Scientist: The target is a helix-turn-helix transcriptional regulator from Acetomicrobium, possibly just one domain of it: MAKVGSRFKKIFKEAQQHPAYWMEDLRLQFLEGISAIMESQGITQKELADRMAVSEAYISRVFNDNVEKNFTLNTLVELSKAVNAEVKIIVTPQKSKGV

The starting binder is a nanobody: QVQLVESGGGLVQAGGSLRLSCAASRRTSSIHSTAWFRQAPGKEREFVAKIFWVSGITTYGDSVKGRFTISRDNAEYLVYLQMDSLKPEDTAVYYCAAAGGILVSNSRENYDYWGQGTQVTVSS

Backbone model:
């Protein structure tokens, strides 16, 4: 019973070595930030769709589906502008893997 | 199905502190945020605080800003609510809730999973 967490931690470490994990991590960090701004400004999903001139179904797919085709740099900029937000990208060196 | 279990409730004097914990029975990547709500007798369930799992971004209800801190331990799938400077009006049953979608308002109907609640009583 108590070892379920250990096996999960091993699988989690292995996933972190795959580029797809980091792509999804970046996407979620950004979308969660947009969601938080929408909440603070009272922007609904309908209002976001209207501002971007897209359907509510499109917005729902961007936020809830794991579909990378909907998340280009252009989409990132358009979402940020729609909520009056500024985005900065910071790249930092990784620590060496193996010591 | 995800089950949430709250712990850490109890009786405390005004000005005191408590820390609530919320544990999930399943570890799933489909949960994107966890929130605390509270309900005092005869009142509607009120949003307290939310944390997003990936970013760690937090939001707070106006009545608890500056006094309560929500935090997470992603490795253990735990969410905490540190409650400081407690007042009698903080007396309520506190519920942990989780949402499967990223686009989530602070409204209770947007949360898919709920715990059974833990009682917090703040005496004068």
């Amino acid at each position: 019973m108590a070892k379920v967490g250990s096996r999960f931690k091993k699988i989690f470490k292995e996933a972190q070595q795959h580029p797809a994990y980091w792509m999804e991590d970046l996407r979620l960090q950004f979308l969660e930030g947009i969601s938080a701004i929408m909440e603070s400004q009272g922007i609904t999903q309908k209002e976001l769709a209207d501002r971007m001139a897209v359907s509510e179904a499109y917005i729902s797919r961007v936020f809830n589906d794991n579909v990378e085709k909907n998340f280009t740099l252009n989409t990132l900029v358009e979402l940020s502008k729609a909520v009056n937000a500024e985005v900065k990208i910071i790249v930092t060196p990784q620590k060496s893997k193996g010591v | 199905q995800v089950q949430l279990v709250e712990s850490g409730g109890g009786l405390v004097q005004a000005g005191g502190s408590l820390r609530l914990s919320c544990a999930a029975s399943r570890r799933t990547s489909s949960i994107h945020s966890t929130a605390w709500f509270r309900q005092a007798p005869g009142k509607e369930r009120e949003f307290v605080a939310k944390i997003f799992w990936v970013s760690g971004i937090t939001t707070y209800g106006d009545s608890v800003k500056g006094r309560f801190t929500i935090s997470r331990d992603n490795a253990e799938y735990l969410v905490y609510l540190q409650m400081d400077s407690l007042k009698p009006e903080d007396t309520a049953v506190y519920y942990c809730a989780a949402a499967g979608g990223i686009l989530v308002s602070n409204s209770r109907e947007n949360y898919d999973y709920w715990g059974q609640g833990t009682q917090v009583t703040v005496s004068s």

How does it sit?

Colleague: Every structure and binding effect here is a model's guess, presumably reasonable, rather than a measurement. Numbering each chain sequentially, the nanobody lies mainly along the target helix carrying Leu28, Glu32, Ser35 and Glu39. In CDR2, Phe52, Val54 and Ser55 surround target Glu32, while Lys50 forms a salt bridge with target Glu39. In CDR3, Ile102 and Leu103 cover a largely nonpolar patch including target Leu31, Met38 and Phe63. CDR1's His32 rests on target Leu28, and framework Glu76 pairs with target Lys9.

Scientist: Take K50Y, I57N, G101L and L103D. Lys50 makes that salt bridge, Leu103 packs against target Ser35, Met38, Gln45 and Phe63, and Ile57 and Gly101 only graze the target. Is this candidate stickier than its parent, the best design so far?

Colleague: No, it is predicted to be far less sticky, with no reliable placement. Removing a charge pair and putting a carboxylate against a greasy patch are both plausible costs, but the four substitutions can't be separated.

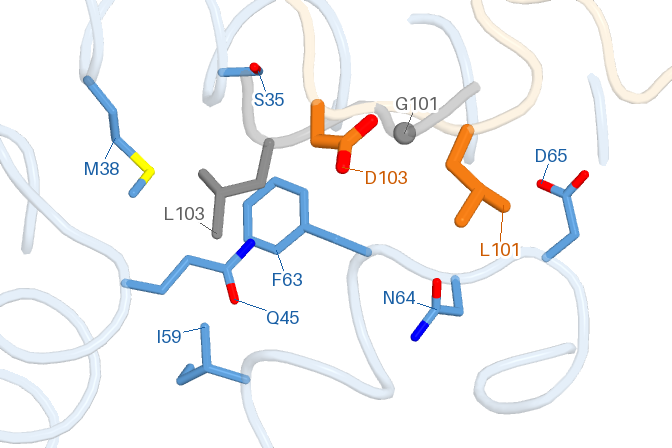
L103D and G101L near target Met38, Phe63 and Asn64, with old side chains gray, new ones orange and target residues blue. In every panel, a dashed line is a polar contact in that particular model; a bond that most other predictions lack is treated as absent in the text.

Scientist: In S55R, the CDR2 serine being replaced touches target Glu32 and hydrogen-bonds to it through both backbone and side chain. Better, worse or a tie?

Colleague: Worse, in the prediction, and the binding mode is uncertain. Arginine beside glutamate sounds attractive, but its long side chain probably can't reproduce serine's short-range hydrogen bond.

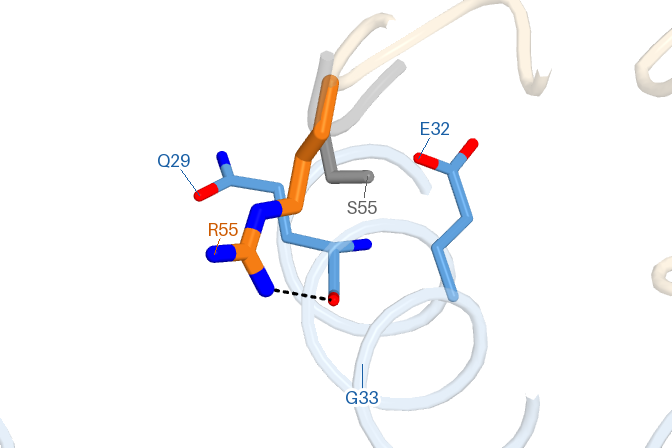
S55R beside target Gln29, Glu32 and Gly33.

Scientist: Pair S55R with G101Y, at a CDR3 glycine that brushes target Asn64. Where does that stand against the parent?

Colleague: Far behind in predicted binding, again without a dependable pose. The drop exceeds that of S55R alone, so tyrosine seems to add a cost here, perhaps by crowding or stiffening the loop.

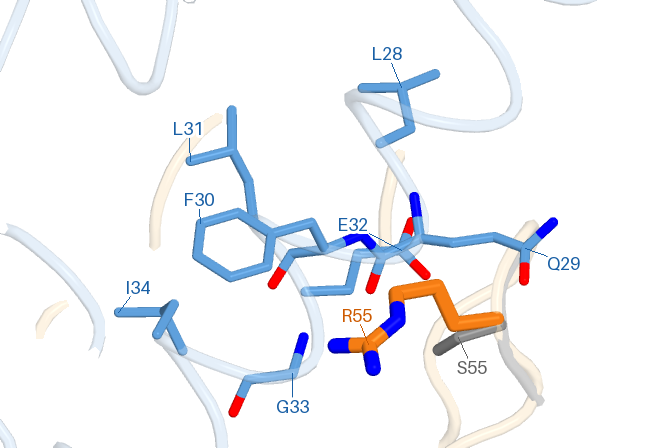
S55R, overlaid on the earlier design's pose, with target Leu28 through Ile34.

Scientist: CDR3's Asn106 hardly reaches target Glu39. Does N106S make the binder stickier?

Colleague: Yes, it is expected to be stickier, and this becomes the parent. Ser106 hydrogen-bonds to Glu39 through both backbone and hydroxyl. The shorter side chain probably lets the loop approach the carboxylate, outweighing Phe52's lost packing on target Ser35 and Ala36.

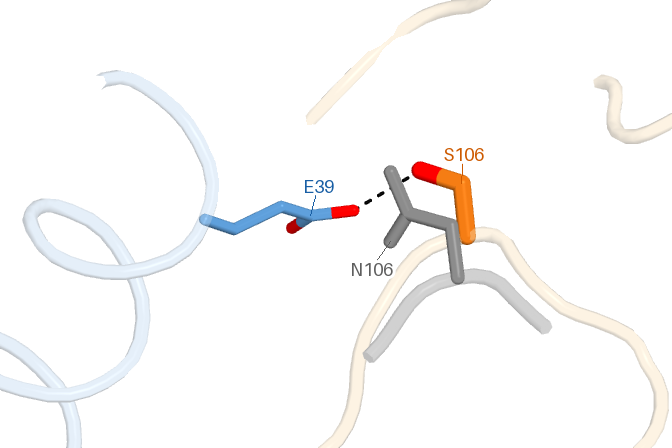
N106S beside target Glu39.

Scientist: S55G removes the side chain that touches and bonds to target Glu32. How would you tag it?

Colleague: Worse for computed binding. Gly55 keeps only the backbone hydrogen bond. That suggests serine's hydroxyl contributes something, and that being small is not enough.

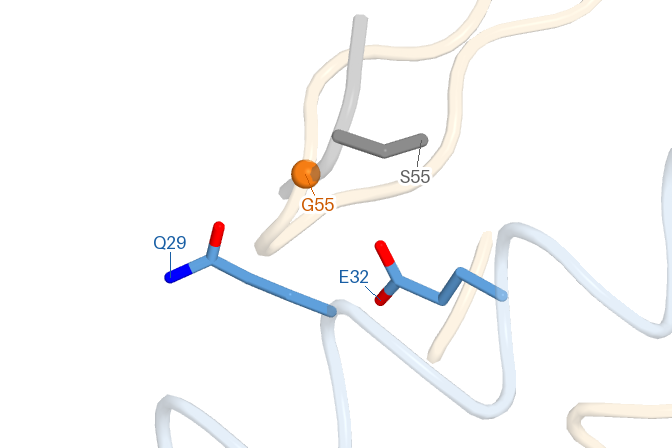
S55G near target Gln29 and Glu32.

Scientist: S30N changes a CDR1 residue with no lasting target contact. Where does it land?

Colleague: Level with the parent, by prediction. Asn30 finds no steady partner either, so the swap probably goes unfelt at the interface. Ser30 stays.

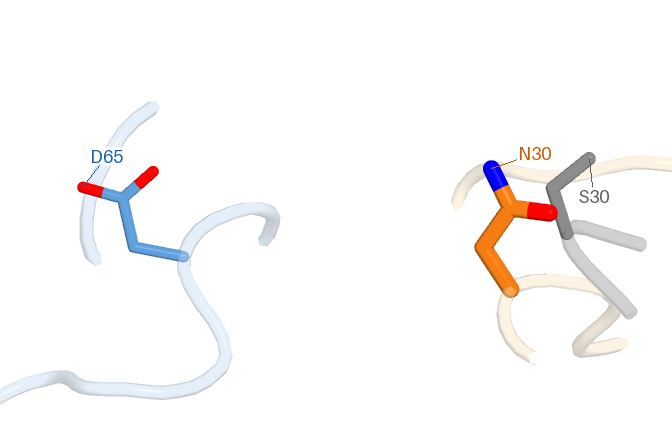
S30N shown with target Asp65.

Scientist: S55Q puts an amide in place of the hydroxyl bonded to target Glu32. Is that stickier?

Colleague: No, it is modelled as less sticky. Gln55 keeps the backbone bond to Glu32, packs against it and target Gln29, and hydrogen-bonds to Gln29's backbone. Its side chain makes no bond to Glu32, though, and the new contacts apparently don't compensate.

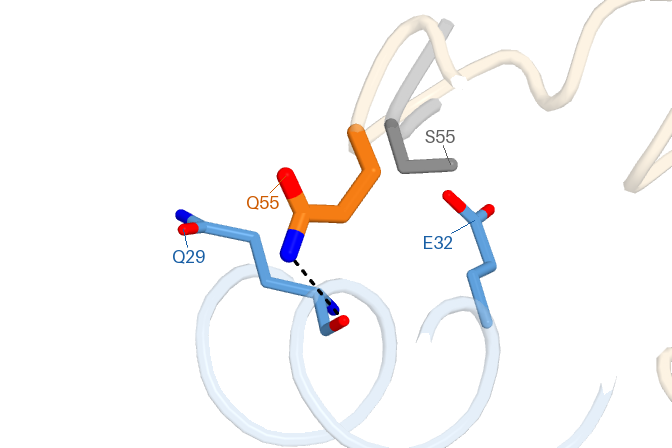
S55Q alongside target Gln29 and Glu32.

Scientist: Now S30D with S106T. Ser30 is clear of the target, while Ser106 bonds twice to target Glu39. Which tag?

Colleague: Worse, the prediction says. Asp30 makes no steady contact, and Thr106 retains only the backbone bond. Threonine's methyl may turn the hydroxyl away, although the added negative charge could also matter.

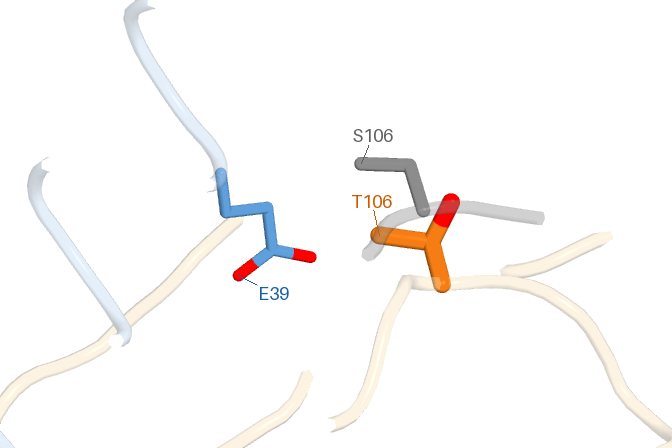
S106T next to target Glu39.

Scientist: Consider W53M and S105T. CDR2's Trp53 grazes target Glu32, and CDR3's Ser105 grazes target Glu39. Where does this candidate stand?

Colleague: Ahead in predicted binding, so both substitutions carry forward. Met53 remains marginal, but Thr105 packs against Glu39. Phe52 regains target Ser35 and Ala36, and binder Val104 adds a backbone hydrogen bond to Ser35. Both loops seem better seated, though neither substitution can claim that alone.

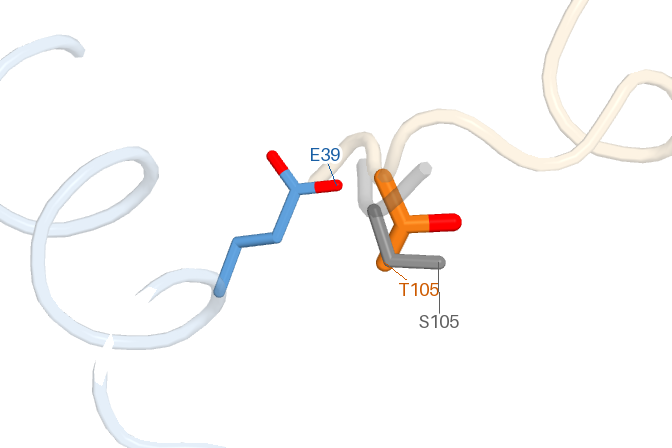
S105T beside target Glu39.

Scientist: Ile102 lies against target Leu28, Leu31, Glu32 and Phe63, with a backbone bond to target Ser35. Does I102V make it stickier?

Colleague: No, it is computed to be about equally sticky, so the parent stays. Val102 loses Leu28 but keeps the rest, and Phe52 slips off target Ala36. The smaller branched side chain seems sufficient.

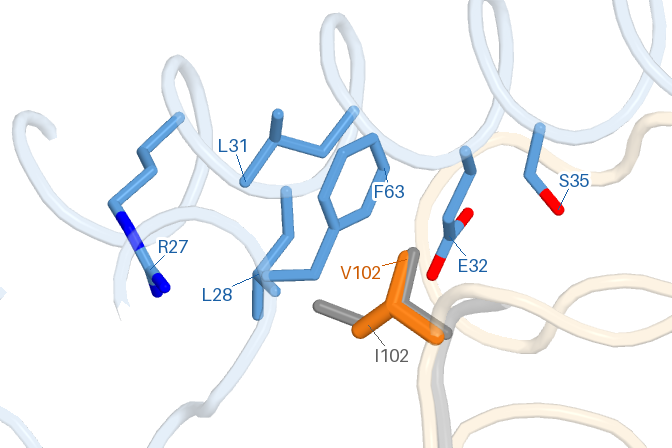
I102V among target Leu28, Leu31, Glu32, Ser35 and Phe63.

Scientist: Take F52V, S55N, T59P and S106G. Phe52 covers target Glu32, Ser35 and Ala36, Ser55 and Ser106 bond to the two target glutamates, and Thr59 skims target Glu39. Better, worse or tied?

Colleague: Far worse as predicted, with no trustworthy pose. An aromatic surface and two bonding hydroxyls go at once, and proline may distort the strand. Any of these could contribute.

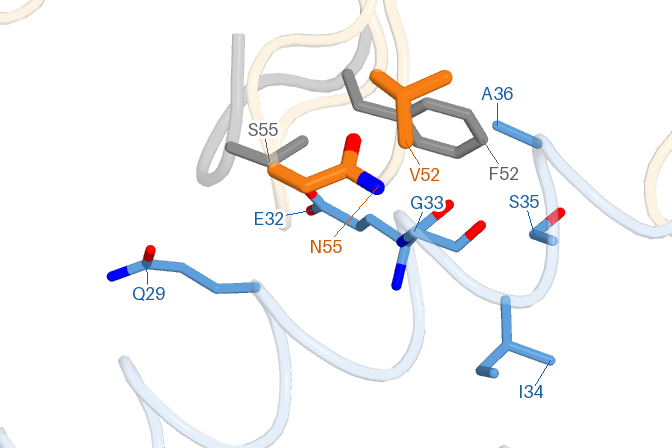
F52V and S55N, overlaid on the earlier design's pose, near target Glu32, Ser35 and Ala36.

Scientist: What about R26Q, T59L, I102Y and L103F? Arg26 touches target Val4, Thr59 is barely on target Glu39, and Ile102 and Leu103 cover the patch around target Phe63. Ahead, behind or level?

Colleague: Behind for expected binding, and the pose moves. Gln26 loses contact, while Leu59 packs on target Ala36 and Glu39. Tyr102 lies against target Phe63 and bonds to target Asn64, and Phe103 takes over target Leu31 and Glu32, leaving Met38 and Gln45. Binder His32 gains a bond to target Asp65, but Val104's bond and Thr105's packing vanish. The rings may be too bulky for the original seating.

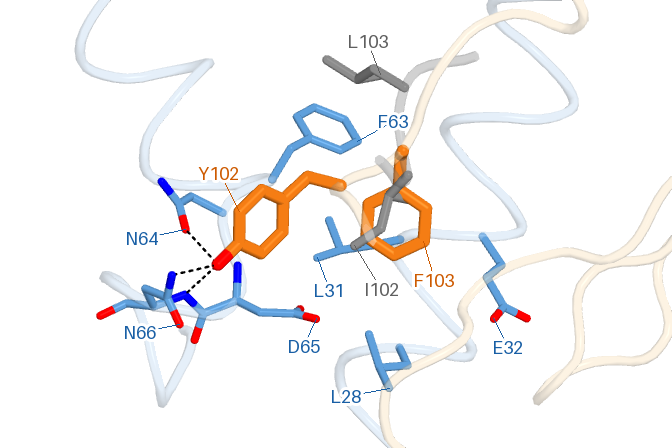
I102Y and L103F near target Leu31, Glu32, Phe63 and Asn64.

Scientist: Gly101 has no steady target contact in this parent. Is G101R stickier?

Colleague: No, predicted stickiness is about the same, and it isn't kept. Arg101 makes no lasting contact either, so its charge presumably has nothing to work on.

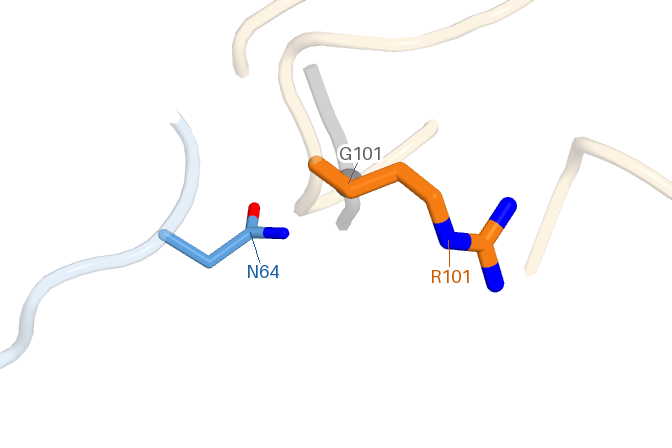
G101R shown with target Asn64.

Scientist: Combine H32R, S33A, G101R and I102V. Binder His32 rests on target Leu28, binder Ser33 and Gly101 have no steady contacts, and Ile102 spans target Leu28, Leu31, Glu32 and Phe63. Your tag?

Colleague: Better in the prediction, and all four enter the parent. Arg32 still rests on Leu28, Ala33 stays clear, and Arg101 brushes target Asn64. Val102 again gives up Leu28, and Val104 loses its bond to target Ser35. These contacts don't explain the gain. Since G101R and I102V each tie alone, it may come from the CDR1 changes or from the combination.

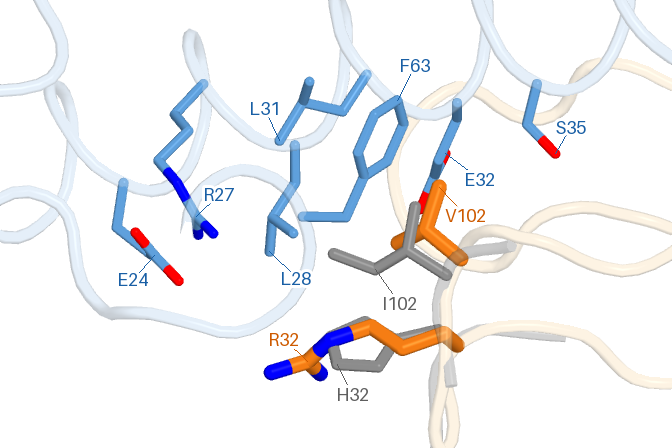
I102V and H32R near target Glu24, Leu28, Leu31 and Phe63.

Scientist: Next are S55Y, L103F, V104I and S106G. The serines bond to target Glu32 and Glu39, Leu103 nestles by target Met38 and Phe63, and Val104 skims target Ser35 and Glu39. Where does this one fall?

Colleague: Far behind, by prediction, with no convincing placement. Losing both serines is a likely cause, and extra bulk in CDR3 may add to it.

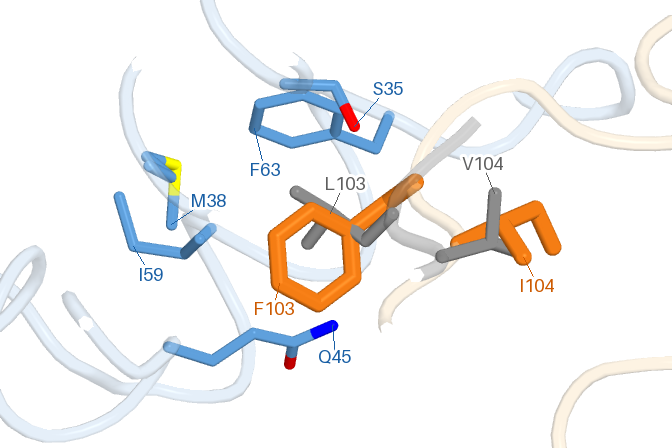
L103F and V104I near target Ser35, Met38, Gln45 and Phe63.

Scientist: Thr105 presses against target Glu39. Does T105G make the binder stickier?

Colleague: No, it is expected to be less sticky. Gly105's backbone and binder Thr59 each gain a hydrogen bond to Glu39, but Ser106 loses both of its own. Threonine may help hold the loop and the glutamate in the arrangement Ser106 needs.

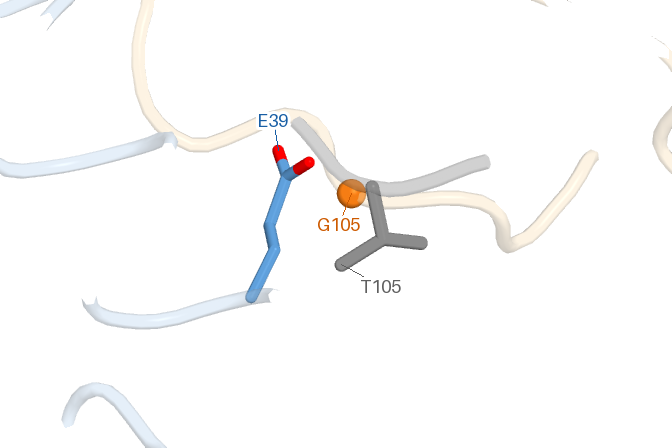
T105G beside target Glu39.

Scientist: Take F52T, M53S, S55K and R101M. Phe52 and Ser55 flank target Glu32, Met53 just touches it, and Arg101 brushes target Asn64. Which tag fits?

Colleague: Far worse for predicted binding, and the pose is unresolved. Stripping both the ring and Ser55 probably undoes CDR2's hold on the helix, though no single substitution is isolated.

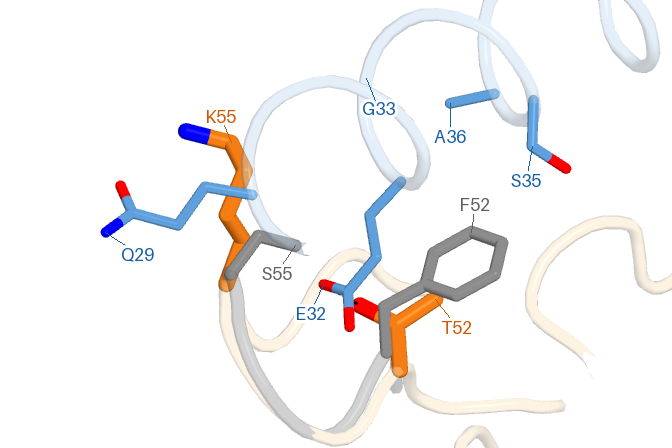
S55K and F52T near target Gln29, Glu32, Ser35 and Ala36.

Scientist: Then R26Y, G56K, I57E and T105K. Arg26 is now off the target, CDR2's Gly56 and Ile57 graze target Glu32, and Thr105 packs on target Glu39. How does that compare with the parent?

Colleague: It is computed to fall far behind. Tyr26 and Lys56 have no steady contacts, and Glu57 skims target Gly33 and Ala36. Lys105 still packs on Glu39 and adds a bond to the backbone of target Ile43. The contacts don't account for so large a drop. Losing glycine may strain the CDR2 turn, or Glu57 may be repelled by the acidic helix.

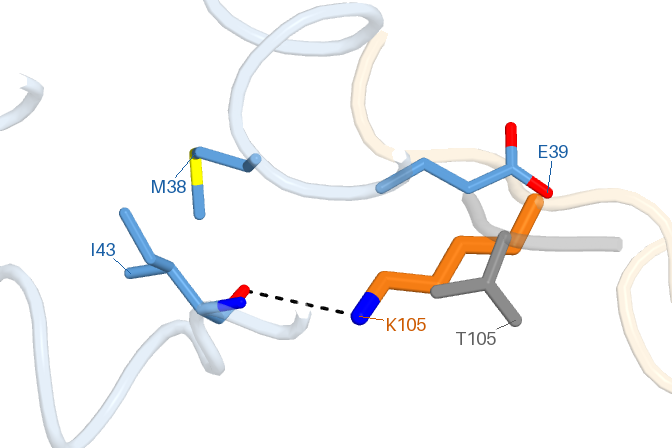
T105K with target Met38, Glu39 and Ile43.

Scientist: Val104 only skims target Ser35 and Glu39. Is V104I stickier?

Colleague: No, it is modelled as about equally sticky, and valine stays. Ile104 makes a backbone bond to Ser35 while Phe52 loses its packing there, possibly an even trade.

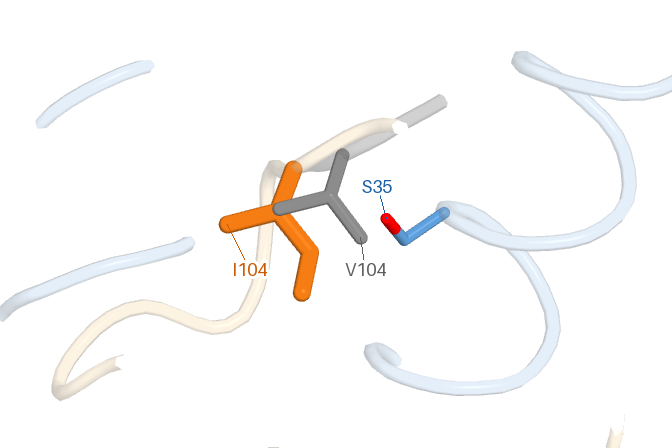
V104I beside target Ser35.

Scientist: Which design is best overall?

Colleague: The one carrying H32R, S33A, W53M, G101R, I102V, S105T and N106S. It is predicted to bind far better than the start, with moderate confidence in its interface. Its sequence is: QVQLVESGGGLVQAGGSLRLSCAASRRTSSIRATAWFRQAPGKEREFVAKIFMVSGITTYGDSVKGRFTISRDNAEYLVYLQMDSLKPEDTAVYYCAAAGRVLVTSSRENYDYWGQGTQVTVSS

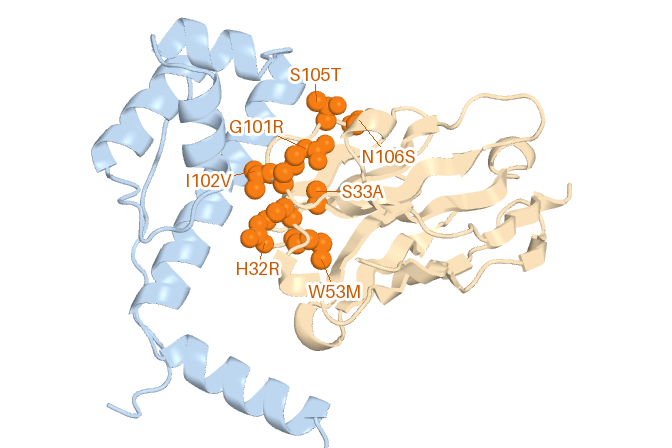
The final complex, with the target pale blue, the binder pale orange and side chains that differ from the start as orange spheres.

Scientist: So what does this target want from a binder?

Colleague: The predictions favor short hydroxyl side chains at its two glutamates: Ser55 for target Glu32, and Ser106 for target Glu39, with Thr105 packing alongside and Lys50 supplying the opposite charge. Phe52 and Val54 lie along the helix, and binder Arg32 rests on target Leu28. The patch around target Leu31, Met38 and Phe63 suits moderate aliphatic side chains, valine or isoleucine at binder position 102 and leucine at 103.

They disfavor replacing Ser55, even with a positive charge, and putting glycine at 105. Shrinking Phe52, or placing rings at 102 and 103 or an acid at 103, also looks risky, though that evidence comes only from combined substitutions. Extra hydrogen bonds bring no predicted gain when they displace the serines' bonds to the glutamates.